Biochemist: The target is a HEAT repeat domain-containing protein from Methanofollis: MHHFEDKTVFQLYLSAKNDTEPMVNDIQRDAVDLLGIMAQKGNAEAYDALNALADAPMIHPLLREQIRQTARIAPPATK

The starting binder is an antibody Fv: VH: QVQLVQSGAEVKKPGASVKVSCKAFGYNFTSHIIHWVRQAPGQGLEWVGWILPIDGKTNYAQKFQGRVTMTRDTSISTAYMELSRLRSDDTAVYYCARSRVFIPDLDIWGQGTMVTVSS VL: DIQMTQSPSSVSASVGDRVTIACRASESIEFYLNWYQQRPGKAPQLLIYAADILHSGVPSRFSGSGSGTDFTLTINSLQPEDFATYYCQQWFRDPFTFGGGTKLEIK

In silico complex, binder last:
Amino acid sequence: MHHFEDKTVFQLYLSAKNDTEPMVNDIQRDAVDLLGIMAQKGNAEAYDALNALADAPMIHPLLREQIRQTARIAPPATK
Amino acid sequence: QVQLVQSGAEVKKPGASVKVSCKAFGYNFTSHIIHWVRQAPGQGLEWVGWILPIDGKTNYAQKFQGRVTMTRDTSISTAYMELSRLRSDDTAVYYCARSRVFIPDLDIWGQGTMVTVSS
Amino acid sequence: DIQMTQSPSSVSASVGDRVTIACRASESIEFYLNWYQQRPGKAPQLLIYAADILHSGVPSRFSGSGSGTDFTLTINSLQPEDFATYYCQQWFRDPFTFGGGTKLEIK
């Protein structure tokens, strides 16, 4: 399990990763959307969280596609 | 099609309680937060609190803590706000509004419910 | 609580003008800020969220900018329907406080 120092990023990562239903729910989608906004605003951990979610073995394929699309439009992490 | 419809205007005496309803249409009620926001005549917006319909969790502005109760009935997609021990400065239009869970973007508002508190 | 101060409290302008409205937070709220428009007798409507993201269906003459404590709503080429009261709201932490409002009046 990935660990992020930003507590908000970590909470969003866990919320997006956790799927207790057979379909992607709106709360998971919302967590990905906020991570995307944070990444676009220059948060490197949010961008890393999107990539970690995209590679998670248990992620629903529809959510994985959203994550990858979100990561493509966010600026790359700058250090 | 996505809308929030509130109960009608109320006239109350000081010391009474009021319960305003907010019925959701056209979306999954448990996927969004319901906020309550009030506006006294000629004044600005004041956040009262929110309820998360999926589990009923609430968060109230400290000013209203102890006088406000927010509830919901998921079977009829309806949120409620009850305000007790009313006083004349509680006279306001009370709005419900929805937001995403992680992004409080109040994108759909009810039409407002006027609550008048007078002796 | 985070205090949100709007300025000016009112502004007069003409159709076609460019208007800016300011919102200042008592502490950093990063980008966690929304803008709403309220026409007289109507419920507020979302214009912008996360400081600079335009809500779906909002005309492109509206734009937002800022981060930290200082934020601006800009309306380019005012239209008759833009004469309303504008509110900012922070969502960095509870309670999600509103600014006092800026009334935009026709000159």

Where do they meet?

Structural biologist: On a helical surface. Numbering runs sequentially along each chain; binder residues carry VH or VL, and unprefixed residues are the target's. VH Phe102 in CDR-H3 sits among Leu12, Ser15, Ile27, Asp30 and Ala31, while VL Phe31 in CDR-L1 covers Leu34, Ile37, Met38 and Lys41. Salt bridges join VH Arg100 to Asp33 and VL Asp52 to Lys41. All structures and outcomes here are computed predictions, plausible but untested by experiment.

Biochemist: The starting design is our first reference. With serine in place of VH Phe102 and leucine in place of VH Ile103, is predicted binding up, down or flat?

Structural biologist: Down. Serine only grazes the patch the ring covers, and leucine keeps Leu34 but loses Asp33. Reduced nonpolar burial is the likely cost, though the two mutations aren't separated.

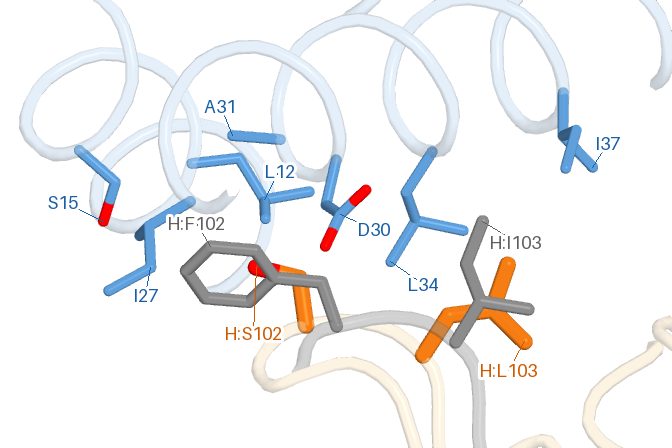
Serine at VH 102 and leucine at VH 103 near Leu12, Ile27 and Leu34, with old side chains gray, new ones orange and target residues blue. These views use one predicted model apiece and draw its polar contacts as dashes; only those that persist from model to model count as bonds in the text.

Biochemist: Take tyrosine in place of both VH His32 and VH Phe102. Is the modelled effect on affinity positive, negative or null?

Structural biologist: Positive, so this mutant becomes the reference. VH Tyr102 trades Ile27 for Phe4 and hydrogen-bonds to Ser15. VH Tyr32, in CDR-H1, just brushes Asp26, which loses its bond to VH Ser31. VL Tyr32 and VL Trp91 also reach Lys7, so the gain may have several sources.

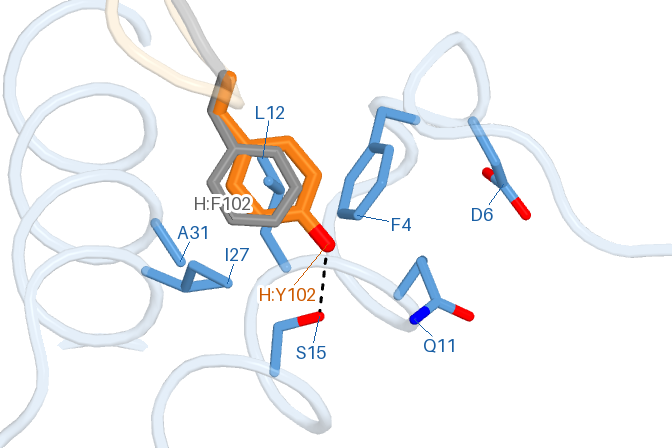
Tyrosine in place of VH Phe102, with Phe4, Leu12 and Ser15.

Biochemist: Suppose we put phenylalanine in place of VH Tyr102 and serine in place of VL Asp94. Is that a predicted upgrade?

Structural biologist: No, a downgrade. The Ser15 hydrogen bond and Phe4 contacts disappear. Serine removes a CDR-L3 negative charge near Glu5, but any relief from repulsion apparently fails to compensate.

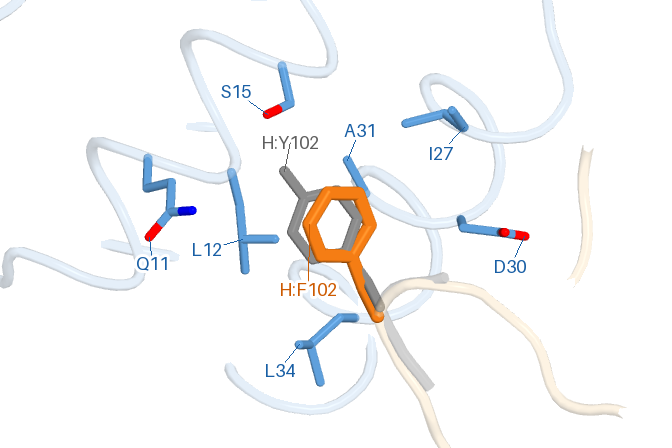
Phenylalanine in place of VH Tyr102, among Leu12, Ser15 and Ile27.

Biochemist: Is aspartate in place of VL Ala50 expected to be neutral for binding?

Structural biologist: No, it's severely detrimental. This CDR-L2 alanine rests against Ile37 and makes a backbone hydrogen bond to Lys41. The mutant has no reliably predicted arrangement, so I can only infer that a larger, charged group fits poorly beside Ile37.

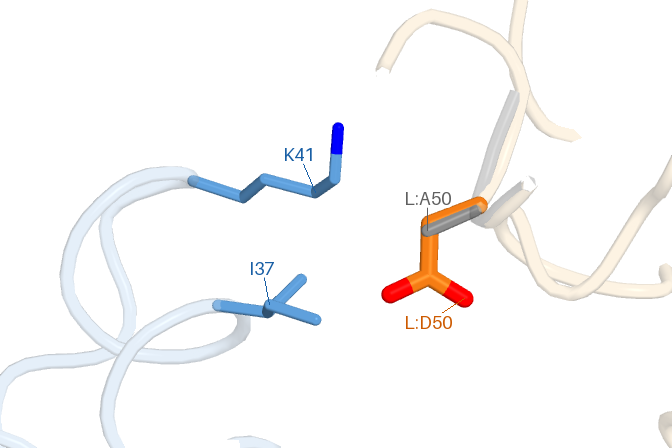
Aspartate in place of VL Ala50, overlaid on the reference pose beside Ile37 and Lys41.

Biochemist: With glutamine in place of VL Phe31 and leucine in place of VL Ile53, is the modelled binder stronger or weaker?

Structural biologist: Weaker. Leucine still meets Ile37, but glutamine keeps only Lys41, giving up Leu34, Ile37 and Met38. A polar amide probably covers that greasy stretch less well than a ring.

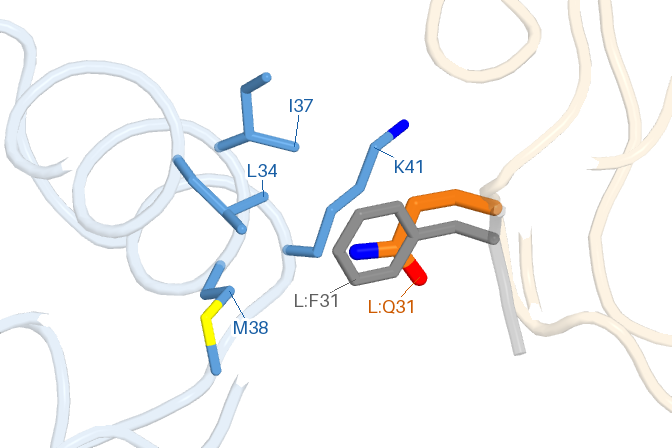
Glutamine in place of VL Phe31, with Leu34, Ile37, Met38 and Lys41.

Biochemist: Does histidine in place of VH Tyr102 send predicted binding up or down, or leave it flat?

Structural biologist: Up, and we carry it forward. Histidine keeps the Ser15 hydrogen bond and contacts Ile27 instead of Phe4. This mutation stands alone, so it earns the credit; perhaps the smaller polar ring fits this partly polar patch more comfortably.

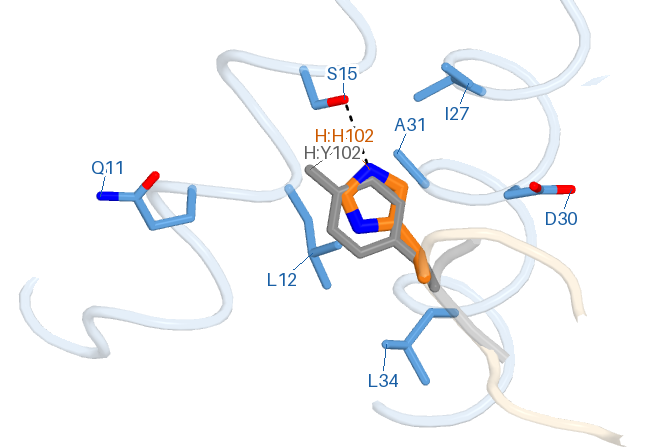
Histidine in place of VH Tyr102, among Leu12, Ser15 and Ile27.

Biochemist: What about glutamine in place of VL Asp52 with valine in place of VL Trp91: positive, negative or null?

Structural biologist: Strongly negative for predicted affinity. Neutral glutamine cannot keep the Lys41 salt bridge, and VL Ala50 loses its bond to that lysine too. Valine also gives up tryptophan's glancing contact with Leu34, so charge may be only part of it.

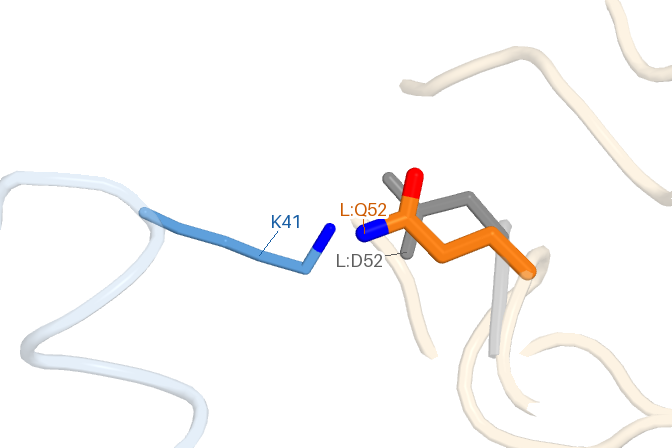
Glutamine in place of VL Asp52, beside Lys41.

Biochemist: Would tyrosine in place of both VH Arg100 and VH His102 upgrade modelled binding?

Structural biologist: No, it's a large downgrade. VH Tyr100 still leans on Asp30 but has no salt bridge to Asp33. VH Tyr102 retains the Ser15 bond, though it already trails histidine. New backbone bonds to Asp30 don't rescue the pair.

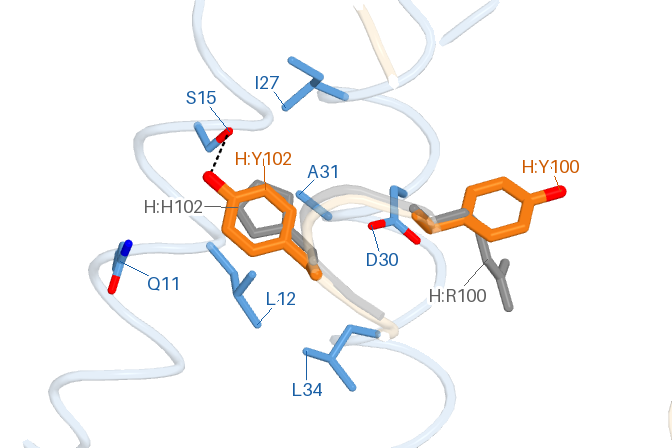
Tyrosines at VH 100 and VH 102, with Ser15, Asp30 and Leu34.

Biochemist: Is asparagine in place of VH Tyr32, plus leucine in place of VH Ile103, neutral in the predictions?

Structural biologist: No, it's detrimental. Asparagine skims Asp26 much as tyrosine does. Leucine, however, leaves Asp33 and Leu34 and scarcely reaches Ile37, suggesting that isoleucine's branching suits this spot.

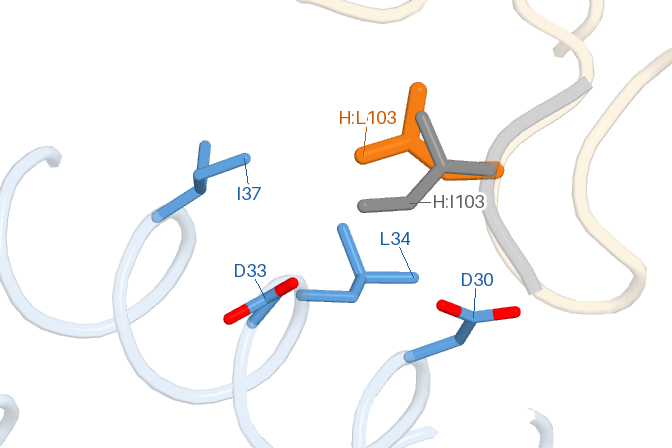
Leucine in place of VH Ile103, with Asp33, Leu34 and Ile37.

Biochemist: Do isoleucine in place of VH His102 and glutamate in place of VL Asp52 make a stronger or weaker binder?

Structural biologist: Much weaker, as modelled. Isoleucine loses Leu12 and the Ser15 bond. Glutamate preserves the Lys41 salt bridge, but backbone bonds from VL Ala50 to Lys41 and VH Val101 to Asp30 go. Either the missing ring or the longer acid could be responsible.

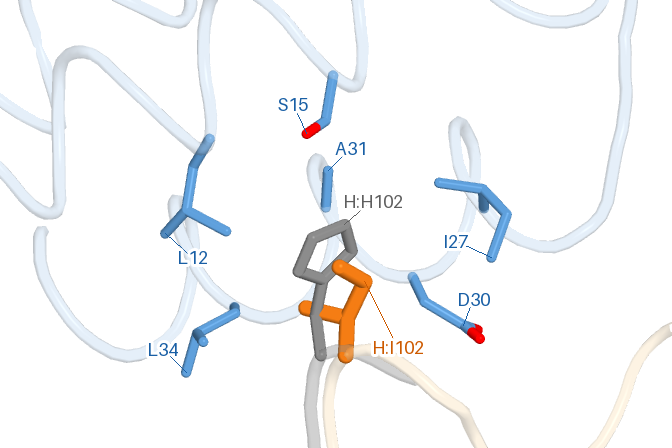
Isoleucine in place of VH His102, with Ser15, Ile27 and Leu34.

Biochemist: Up, down or flat for threonine in place of VH Arg100 with tryptophan in place of VL Asp52?

Structural biologist: Predicted binding is sharply down. The charged partners of Asp33 and Lys41 are both removed, which plausibly explains it. The mutant's placement is too uncertain to describe new contacts.

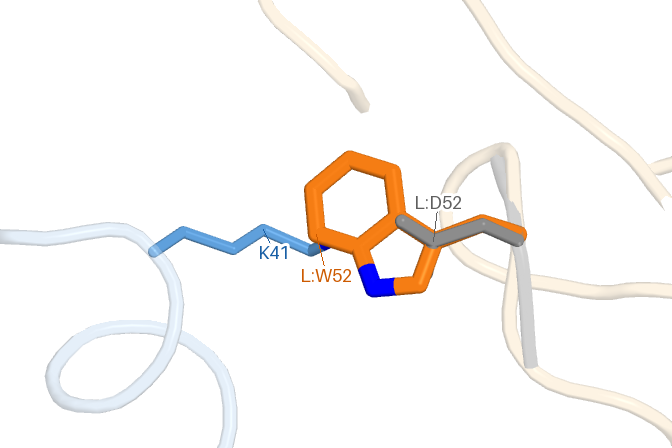
Tryptophan in place of VL Asp52, overlaid on the reference pose beside Lys41.

Biochemist: Consider tyrosine in place of VH Arg100 and leucine in place of VL Ala50. Is the computed effect positive, negative or null?

Structural biologist: Heavily negative. The Asp33 salt bridge is lost again. Leucine touches Leu34 as well as Ile37, but VL Phe31 loses Leu34, so the added bulk may crowd its neighbor.

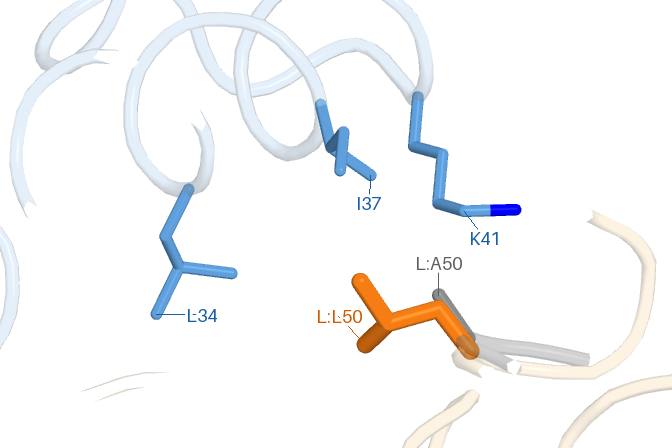
Leucine in place of VL Ala50, with Leu34, Ile37 and Lys41.

Biochemist: Suppose it's lysine in place of VH Arg100 and methionine in place of VH His102. An upgrade?

Structural biologist: No, a major predicted downgrade. Lysine keeps the charge yet doesn't bridge to Asp33, perhaps lacking arginine's reach and forked tip. Methionine holds Leu12 and Asp30 but loses Ile27, Ala31 and the Ser15 bond.

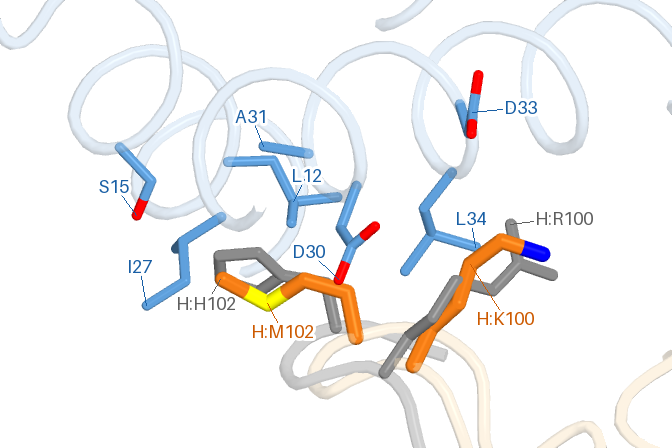
Lysine at VH 100 and methionine at VH 102, with Leu12, Asp30 and Asp33.

Biochemist: Is leucine in place of VH Thr30, with phenylalanine in place of VL Tyr32, neutral for expected binding?

Structural biologist: No, it's harmful. Neither residue at VH 30 makes a lasting contact. The VL ring exchanges faint contacts with Thr8, Leu34 and Met38 for packing against Lys7, and the binder shifts on the target. The contacts offer no clear cause.

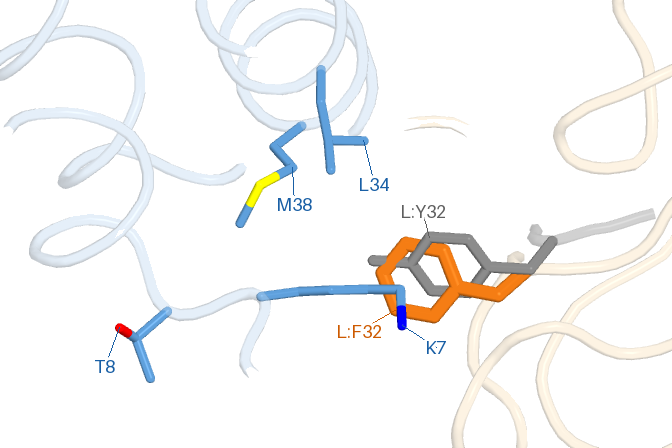
Phenylalanine in place of VL Tyr32, with Lys7, Thr8, Leu34 and Met38.

Biochemist: With phenylalanine in place of VH His102 and lysine in place of VH Pro104, is predicted binding stronger or weaker?

Structural biologist: Stronger, making this the reference. Phenylalanine lies against Ser15 without hydrogen-bonding to it, VH 102 and VH 103 gain backbone bonds to Asp30, and VH Tyr32 bonds to Asp26. Neither proline nor lysine steadily touches the target. Replacing proline might let CDR-H3 settle differently, but neither mutation is isolated.

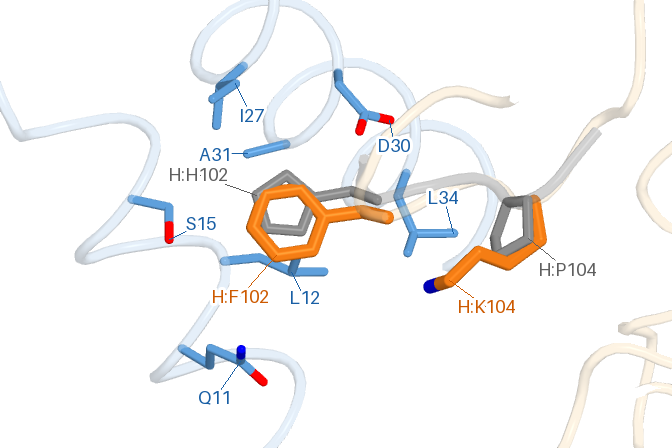
Phenylalanine at VH 102 and lysine at VH 104, with Leu12, Ser15 and Asp30.

Biochemist: Which way does modelled binding go with isoleucine in place of VH Val101 and leucine in place of VH Phe102?

Structural biologist: Down. Isoleucine reproduces valine's contacts with Ile27 and Asp30, whereas leucine loses Leu12, Ser15 and Ile27. That points toward the missing ring as the likelier cause.

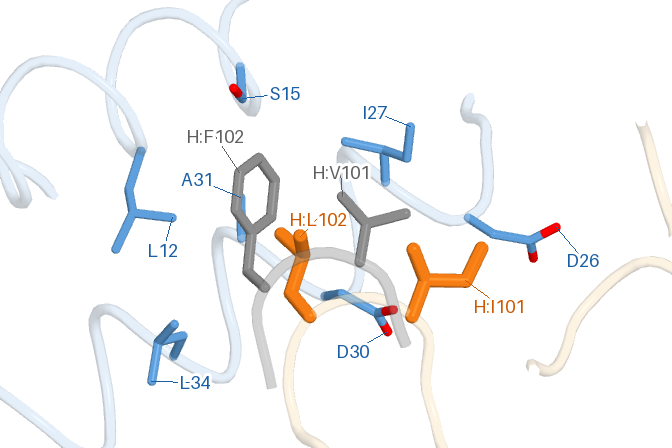
Isoleucine at VH 101 and leucine at VH 102, with Leu12, Ile27 and Asp30.

Biochemist: And phenylalanine in place of VL Tyr32 with leucine in place of VL Phe96: positive, negative or null?

Structural biologist: Negative, by prediction. VL Phe32 meets Lys7 instead of grazing Met38, while VL 96 has no stable target contact either way. These small differences don't explain the drop.

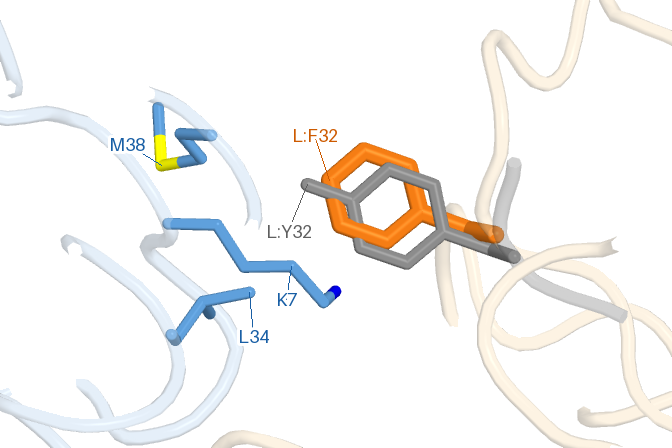
Phenylalanine in place of VL Tyr32, with Lys7, Leu34 and Met38.

Biochemist: Would histidine in place of VH Tyr32 and leucine in place of VH Ile54 upgrade predicted binding?

Structural biologist: No, it's more of a wash, and the reference stays. Histidine lets go of Asp26, but VH Ser31 takes over the hydrogen bond and packing, possibly compensating. The CDR-H2 leucine gains only a slight touch on Ile27.

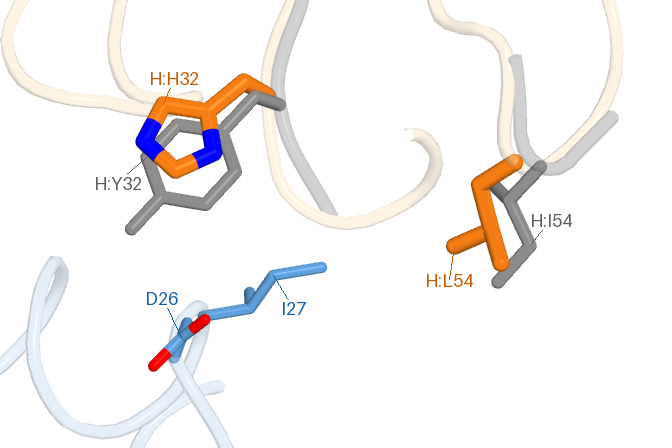
Histidine at VH 32 and leucine at VH 54, with Asp26 and Ile27.

Biochemist: Which design comes out best overall?

Structural biologist: The one with tyrosine in place of VH His32 and lysine in place of VH Pro104, with VH 102 back at phenylalanine. It is predicted to bind far better than the start, with a confidently modelled interface: VH: QVQLVQSGAEVKKPGASVKVSCKAFGYNFTSYIIHWVRQAPGQGLEWVGWILPIDGKTNYAQKFQGRVTMTRDTSISTAYMELSRLRSDDTAVYYCARSRVFIKDLDIWGQGTMVTVSS VL: DIQMTQSPSSVSASVGDRVTIACRASESIEFYLNWYQQRPGKAPQLLIYAADILHSGVPSRFSGSGSGTDFTLTINSLQPEDFATYYCQQWFRDPFTFGGGTKLEIK

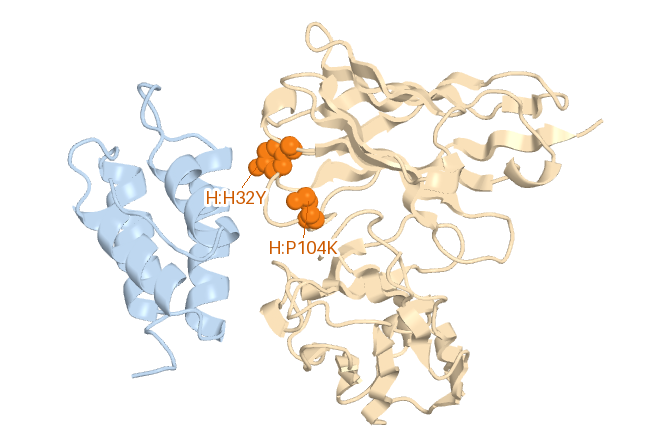
The final complex, with the target pale blue, the binder pale orange and side chains differing from the start as orange spheres.

Biochemist: So what does this target want from a binder?

Structural biologist: The predictions favor an aromatic ring at VH 102 against Leu12, Ser15, Ile27 and Ala31, with arginine at VH 100 for Asp33 and aspartate at VL 52 for Lys41. They favor nonpolar cover for Leu34, Ile37 and Met38, supplied by VH Ile103, VL Phe31, VL Ile53 and a small VL Ala50. The best design also offers CDR-H3 backbone bonds to Asp30 and a CDR-H1 hydrogen bond to Asp26.

They argue against aspartate at VL 50. Mutants that lose the VH 102 ring, break either salt bridge, put leucine at VH 103 or remove the VL Tyr32 hydroxyl also fare worse, although those warnings rest on paired mutations.